The target was spermine/spermidine acetyltransferase from Robinsoniella, or possibly one domain of it.

Target sequence: MKNNMEKSFNDSKKRTYVQVGENIEYHFEKVTKSNLQDILNLHLPEEQKHFIETPLECLKEAEELNDWQPRGIYYRDQLIGFTMYGEILSEKRVWMDRLLIDHKFQGQGHGKKALSSLIAYLFRKYSCSEIYLSLYPDNQRAFTLYENLGFMLNGELDTKGEQIMVLEKRTWLYNLENENRHYL

Starting nanobody, numbered sequentially along the chain: QVQLQESGGGLVQAGGSLRLSCAAAGRISSSYAMGWFRQAPGKEREFVGTMLLINDRTYYADSVKGRFIISRDNAKNTVYLQMNSLKPEDTAVYYCAAFRARGSSVYSPDYWGQGTQVTVSS

Co-folded model of the target and the binder:
Amino acid sequence: MKNNMEKSFNDSKKRTYVQVGENIEYHFEKVTKSNLQDILNLHLPEEQKHFIETPLECLKEAEELNDWQPRGIYYRDQLIGFTMYGEILSEKRVWMDRLLIDHKFQGQGHGKKALSSLIAYLFRKYSCSEIYLSLYPDNQRAFTLYENLGFMLNGELDTKGEQIMVLEKRTWLYNLENENRHYL
Amino acid sequence: QVQLQESGGGLVQAGGSLRLSCAAAGRISSSYAMGWFRQAPGKEREFVGTMLLINDRTYYADSVKGRFIISRDNAKNTVYLQMNSLKPEDTAVYYCAAFRARGSSVYSPDYWGQGTQVTVSS
Repeated sequence: MKNNMEKSFNDSKKRTYVQVGENIEYHFEKVTKSNLQDILNLHLPEEQKHFIETPLECLKEAEELNDWQPRGIYYRDQLIGFTMYGEILSEKRVWMDRLLIDHKFQGQGHGKKALSSLIAYLFRKYSCSEIYLSLYPDNQRAFTLYENLGFMLNGELDTKGEQIMVLEKRTWLYNLENENRHYL
Repeated sequence: QVQLQESGGGLVQAGGSLRLSCAAAGRISSSYAMGWFRQAPGKEREFVGTMLLINDRTYYADSVKGRFIISRDNAKNTVYLQMNSLKPEDTAVYYCAAFRARGSSVYSPDYWGQGTQVTVSS
């Protein structure tokens, strides 16, 4: 039988991940007729538009390539943003391609919290060991955010010359474990 | 199926210009990008630039920015690479490629051309 203290720590950390992923205030909902116009009306500040494609562009791509999953990001049933993710079966890579928070909801901590919730959800949904994304080299704000979450450059570029970063599940879980210890 | 064929390679003096063409046979989805890569002898293939087919936006490697221009002619189903102010370091086999605009590495295209040699003499 495992040591009671060691078993308790392991169970608590697993339950914390499941609780955050299941009962978090952030939800990722399908694009439907009822939310489509609100999603299309999401706006970024002008200085951010060159880093990210619009929700309309993503929805058109998902119509042609059905492995993409466009989603509205909700905070307590309020639409605040948009994301798109998917598993590209030919490479068996799970991509987190898009995370957009509407300008009205920026500066309130939603970006990091929504991103962390999405990461936990994707690892569970796809049972994958890695999550991939790309970003422009001069998007330092996003790079710092992703690096702090444990993403690392893998030396590859995407089709737009963006750098590819990878998050390993074990790195993600290790970082969450260290955060929990810090708050004890 | 998509087949890509490059043309327009050759010998050119440093400081000169050359225009490469990539003719596509077959339909390429507008959710794709077409791009140019190059490989010098004994080196790895490197990214040169891409064009998104949905909106014609282009992206270039730092080593060629301001010197190389990607364009296309939809009527002829052809993408071009205009290479200006050529340097001996630009000597390579140049490849056309097509790949998904998102969710892919430039080193895993769905379609490759056969390549065309560009030689820049000093």

All structures and outcomes here were predicted computationally, and none was checked by experiment.

## Trial 1: R102W/S104F

R102W/S104F in the binder's CDR3 was predicted to disfavor binding. R102 had formed salt bridges with target E53, E61 and D97, while S104 only grazed the target. The variant could not be placed reliably. Lost charge pairing or crowding by the aromatic rings may have been responsible, and the starting sequence remained the working design.

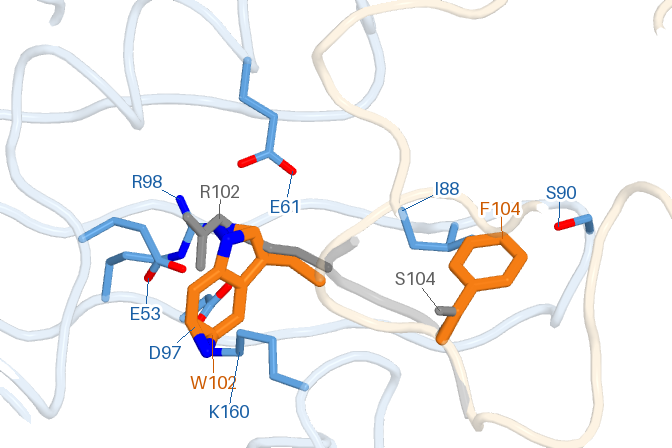
R102W/S104F near target E53, E61 and D97, with old side chains in gray, new ones in orange and target residues in blue. The close-ups each come from a single predicted structure, whose polar contacts are dashed; the text counts only contacts that most of the models share.

## Trial 2: S30A/V106I

Introduced into the working design, S30A/V106I produced a predicted gain in binding. In CDR1, alanine gave up S30's hydrogen bond to target E64. In CDR3, I106 kept valine's backbone hydrogen bond with target L157 and its packing against L157, D158 and T159. The extra methylene may have filled that surface better, though neither mutation was tested alone. Both were carried forward.

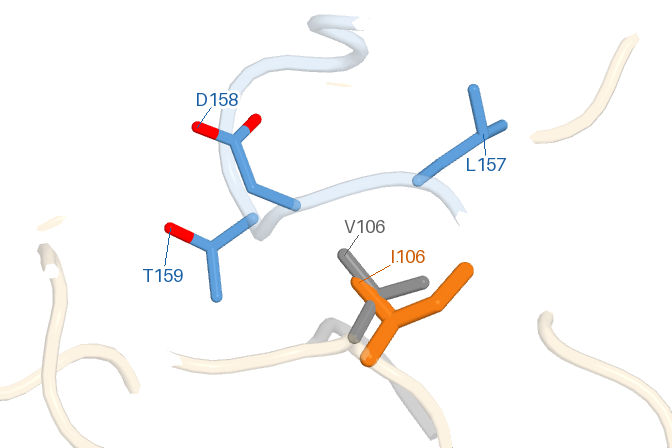
V106I beside target L157, D158 and T159.

## Trial 3: A33I/S105A

A33I/S105A ranked about level with the working design in predicted binding. In CDR1, I33 lost most of alanine's contact with target T159. In CDR3, A105 lacked the hydroxyl that had bonded to target E156, but its backbone bonded to E91. Binder R100 also lost its salt bridge with target D67. Gains and losses may have cancelled, and neither mutation was kept.

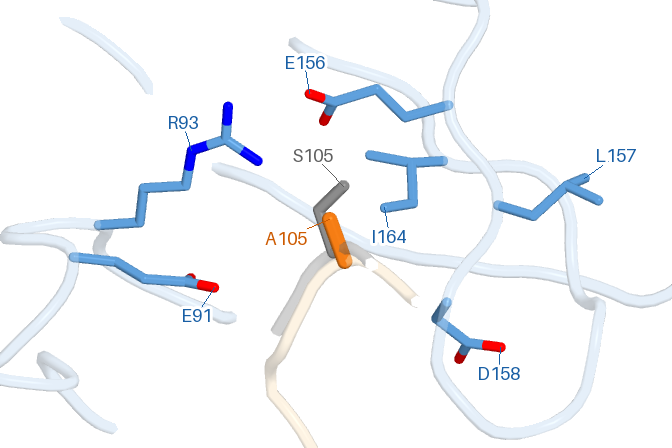
S105A near target E91 and E156.

## Trial 4: S105M/Y107N

S105M/Y107N did essentially nothing to predicted binding. Methionine traded the hydrogen bond with target E156 for packing against R93 and E156. Its CDR3 neighbor Y107 had scarcely reached the target, and asparagine made no lasting contact. Together with trial 3, this suggested that the S105 hydroxyl was dispensable. The working design was unchanged.

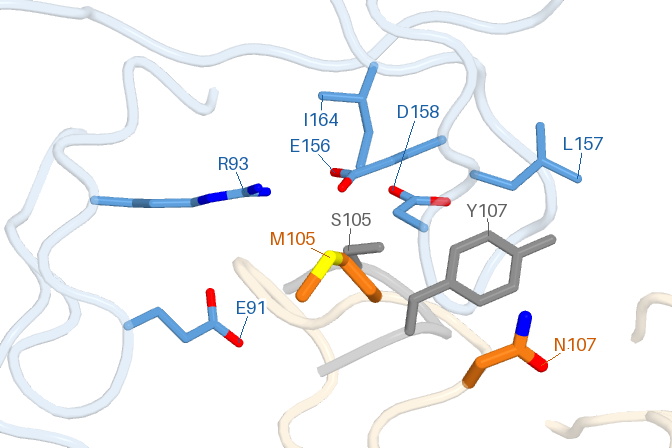
S105M/Y107N near target R93, E156 and L157.

## Trial 5: R102D/S104Y

R102D/S104Y made the binder far less sticky toward the target in the prediction, and was discarded. No reliable binding arrangement emerged. Aspartate put a negative charge where arginine had paired with target E53, E61 and D97, making repulsion plausible. Tyrosine may also have been too large for position 104, near target E91 and W95.

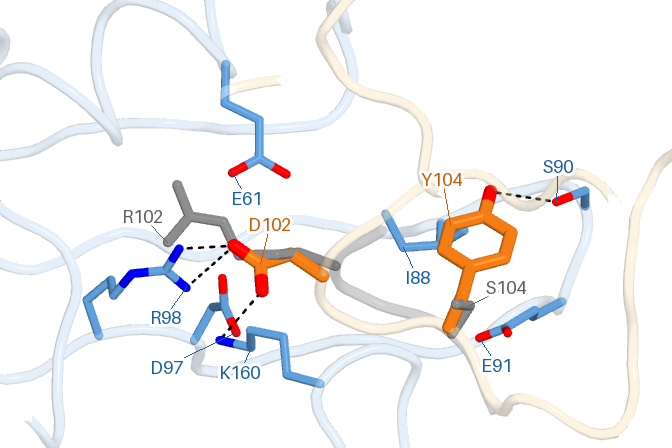
R102D/S104Y near target E61, E91 and D97.

## Trial 6: Y32H/Y59E

Y32H/Y59E gave a loss in predicted affinity. In CDR1, histidine lost tyrosine's faint contact with target L65. In CDR2, E59 still packed against target K160 and G161, but formed no salt bridge with the lysine. The binder's S29 and R100 lost their bonds to target E64 and D67, but similar losses in trial 3 had been tolerated, so the contacts did not fully explain the decline. The pair was dropped.

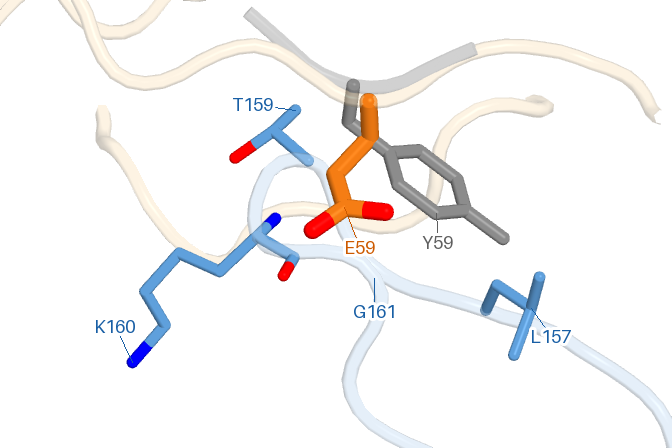
Y59E beside target K160 and G161.

## Trial 7: T50Y/S104N

T50Y/S104N was predicted to strongly disfavor binding and was rejected. T50, in CDR2, had hydrogen-bonded to the backbone of target T159, a short reach that tyrosine probably could not reproduce. The variant had no dependable modelled position. As in the earlier trials that enlarged S104, the accompanying mutation could have been the cause.

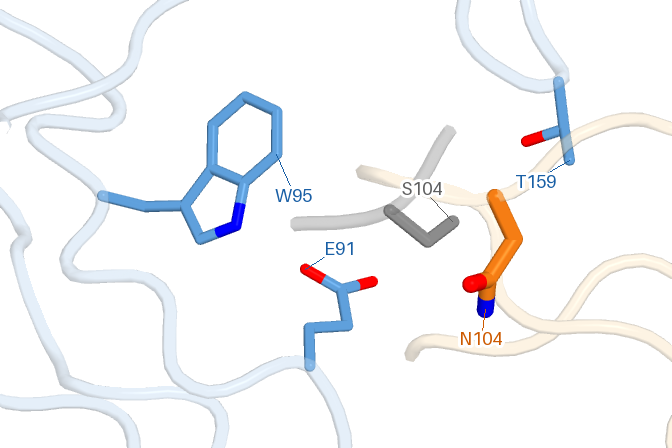
S104N near target E91, W95 and T159.

## Trial 8: T50K/Y59I

In the working design, T50K/Y59I produced a large predicted loss in binding, again without a reliable complex. Lysine replaced the small hydroxyl-bearing side chain at the target's T159 backbone with a long, charged one close to K160. Isoleucine removed the ring that had rested on K160 and G161. With trial 7, this suggested limited room at position 50. Neither mutation was kept.

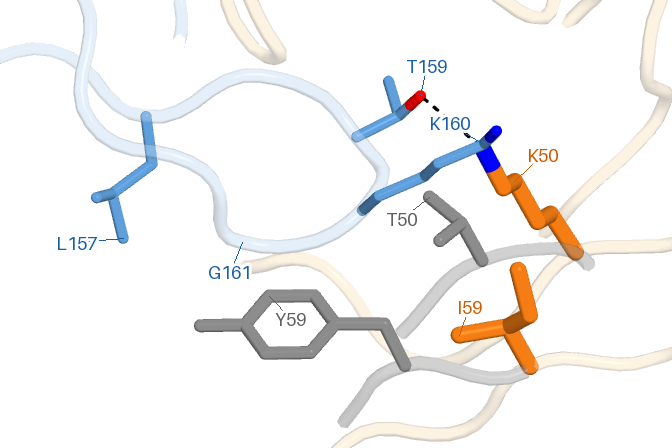
T50K/Y59I near target T159, K160 and G161.

## Trial 9: G103L/I106Y

G103L/I106Y was a steep regression in predicted binding, and the variant could not be positioned with confidence. G103, in CDR3, had lain lightly against target W68, I88, E91 and W95, where leucine might have clashed or strained the loop. Tyrosine may have been too bulky for I106's place along target L157 to T159. The working design stood.

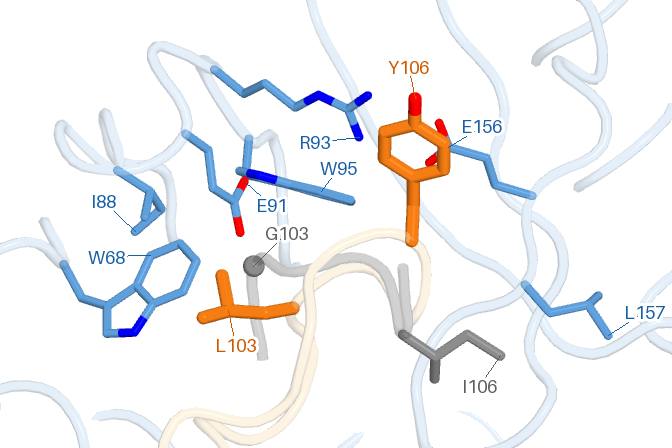
G103L/I106Y near target W68, W95 and L157.

## Trial 10: Y59V/R102N

Y59V/R102N improved predicted binding. Valine still packed against target K160 but no longer against G161. N102 replaced arginine's salt bridges with hydrogen bonds to target E53, E61, R98 and K160. This site mixed both charges, and arginine had sat close to the like-charged R98. A neutral amide, able to donate and accept hydrogen bonds, plausibly suited it better, although its effect was not isolated. Both mutations entered the working design.

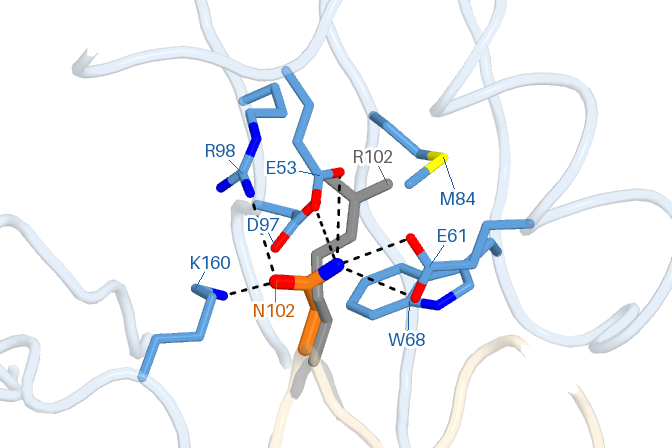
R102N among target E53, E61, D97, R98 and K160.

## Trial 11: A101V/I106P

A101V/I106P left the binder much less sticky in the prediction, with no trustworthy complex. Both CDR3 residues had bonded through their backbones, A101 to target T159 and I106 to L157. Proline has no backbone NH to donate, and branched valine may have crowded the loop. The pair was set aside.

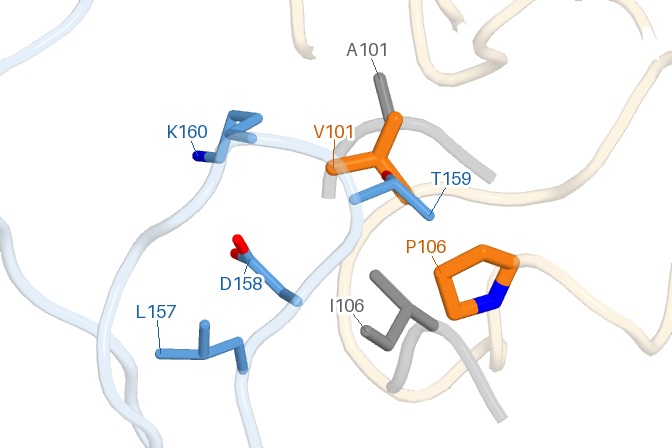
A101V/I106P along target L157 to K160.

## Trial 12: S31P/N102G

S31P/N102G brought a large loss in predicted affinity and was not kept. In CDR1, S31 had hydrogen-bonded to target E64 and packed against E61 and L65, whereas proline made no stable contact. G102 bonded through its backbone to target E61 and T159, but lacked the amide that had linked acidic and basic residues. Both changes probably loosened the hold on the target's helix around E61.

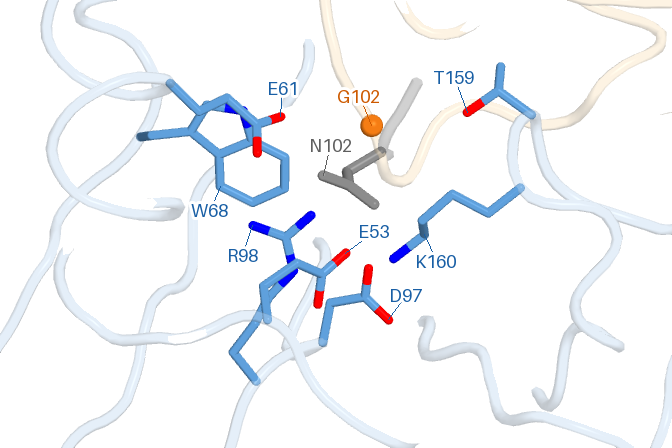
N102G near target E53, E61, R98 and K160.

## Trial 13: V59Y/F99L

V59Y/F99L was predicted to favor binding. The restored tyrosine regained contact with target G161 alongside K160, and L99 in CDR3 packed against T159 as phenylalanine had. Binder R100 and S104 gained backbone hydrogen bonds to T159, perhaps because the smaller leucine let the loop settle closer. At target E64, a salt bridge from binder R27 replaced the hydrogen bonds from S31. Both mutations were carried forward.

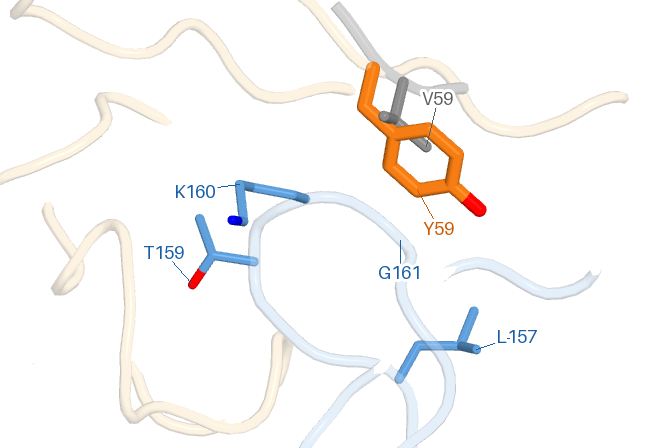
V59Y beside target K160 and G161.

## Trial 14: L99F/I106P

Introduced into the working design, L99F/I106P caused a large predicted loss in binding. F99 still packed against target T159, and P106 against L157 to T159, but the backbone bond with L157 disappeared. So did those from binder R100 and S104 to T159. Packing alone apparently could not replace backbone pairing, though the two mutations' shares were unresolved. Both were rejected.

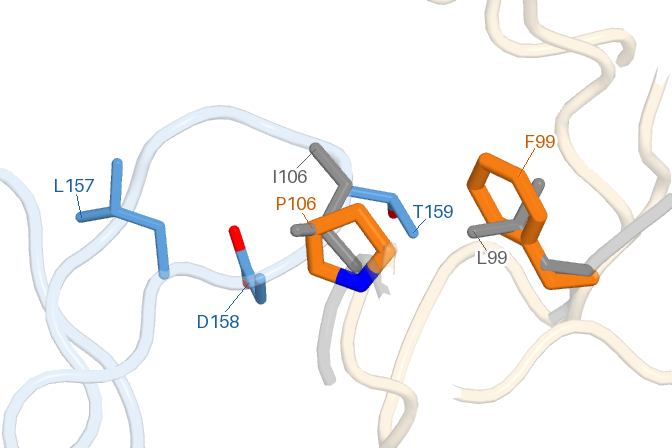
L99F/I106P beside target L157, D158 and T159.

## Trial 15: A33N/L52W

A33N/L52W fell far below the working design in predicted binding and was dropped. N33 added hydrogen bonds to target T159, and W52 in CDR2 kept leucine's packing on K160 while also reaching E53. However, binder T50 lost its packing on T159, S104 its backbone bond there, and Y32 its contact with L65. The larger side chains may have displaced better interactions, but the contacts did not clearly explain so large a drop.

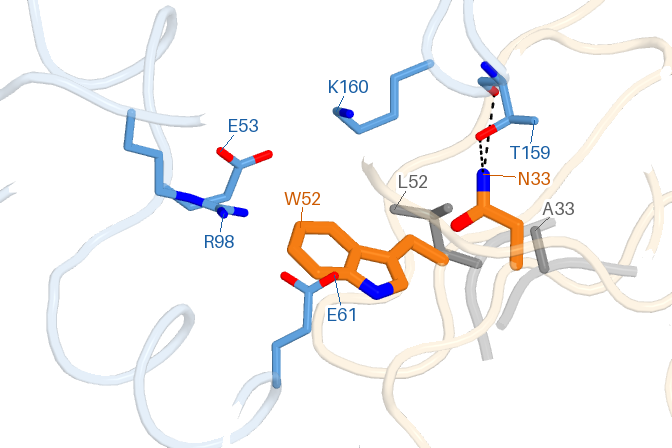
A33N/L52W near target E53, T159 and K160.

## What the predictions favored

The best design came from trial 13 and carried S30A/F99L/R102N/V106I. It ranked far above the start in predicted binding, with a confidently modelled interface.

Final sequence: QVQLQESGGGLVQAGGSLRLSCAAAGRISASYAMGWFRQAPGKEREFVGTMLLINDRTYYADSVKGRFIISRDNAKNTVYLQMNSLKPEDTAVYYCAALRANGSSIYSPDYWGQGTQVTVSS

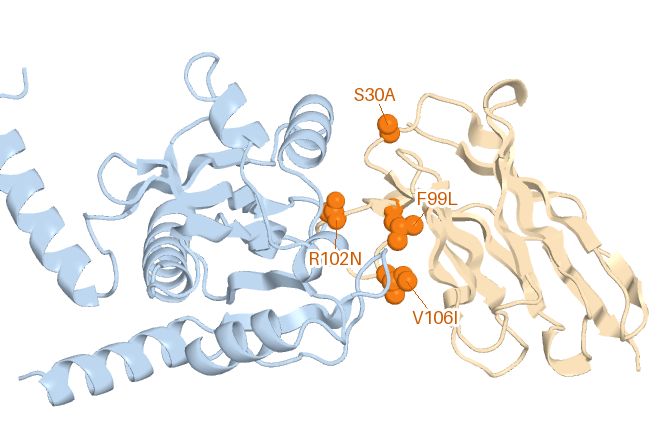
The whole final complex, with the target in pale blue, the binder in pale orange and side chains that differ from the start as orange spheres.

The predictions favored a close fit along the target's L157 to G161 loop, with backbone hydrogen bonds from binder R100, S104 and I106. Around that loop they favored an aliphatic residue at 106, leucine at 99, a small hydroxyl-bearing residue at 50, and L52 and Y59 against target K160. At 102 they favored a neutral amide between the target's acidic and basic side chains. Binder R27, S29 and R100 supplied polar partners for target E64 and D67, while S31 and Y32 covered L65. Positions 30, 105 and 107 appeared tolerant.

Because mutations came in pairs, the cautions were inferences. The predictions disfavored proline at 31 or 106, an aromatic ring at 106, and tryptophan, aspartate or glycine at 102. They also argued against extra bulk at 50, 52, 101, 103 and 104, where small or moderately sized side chains seemed to leave room for the binder's backbone to meet the target's.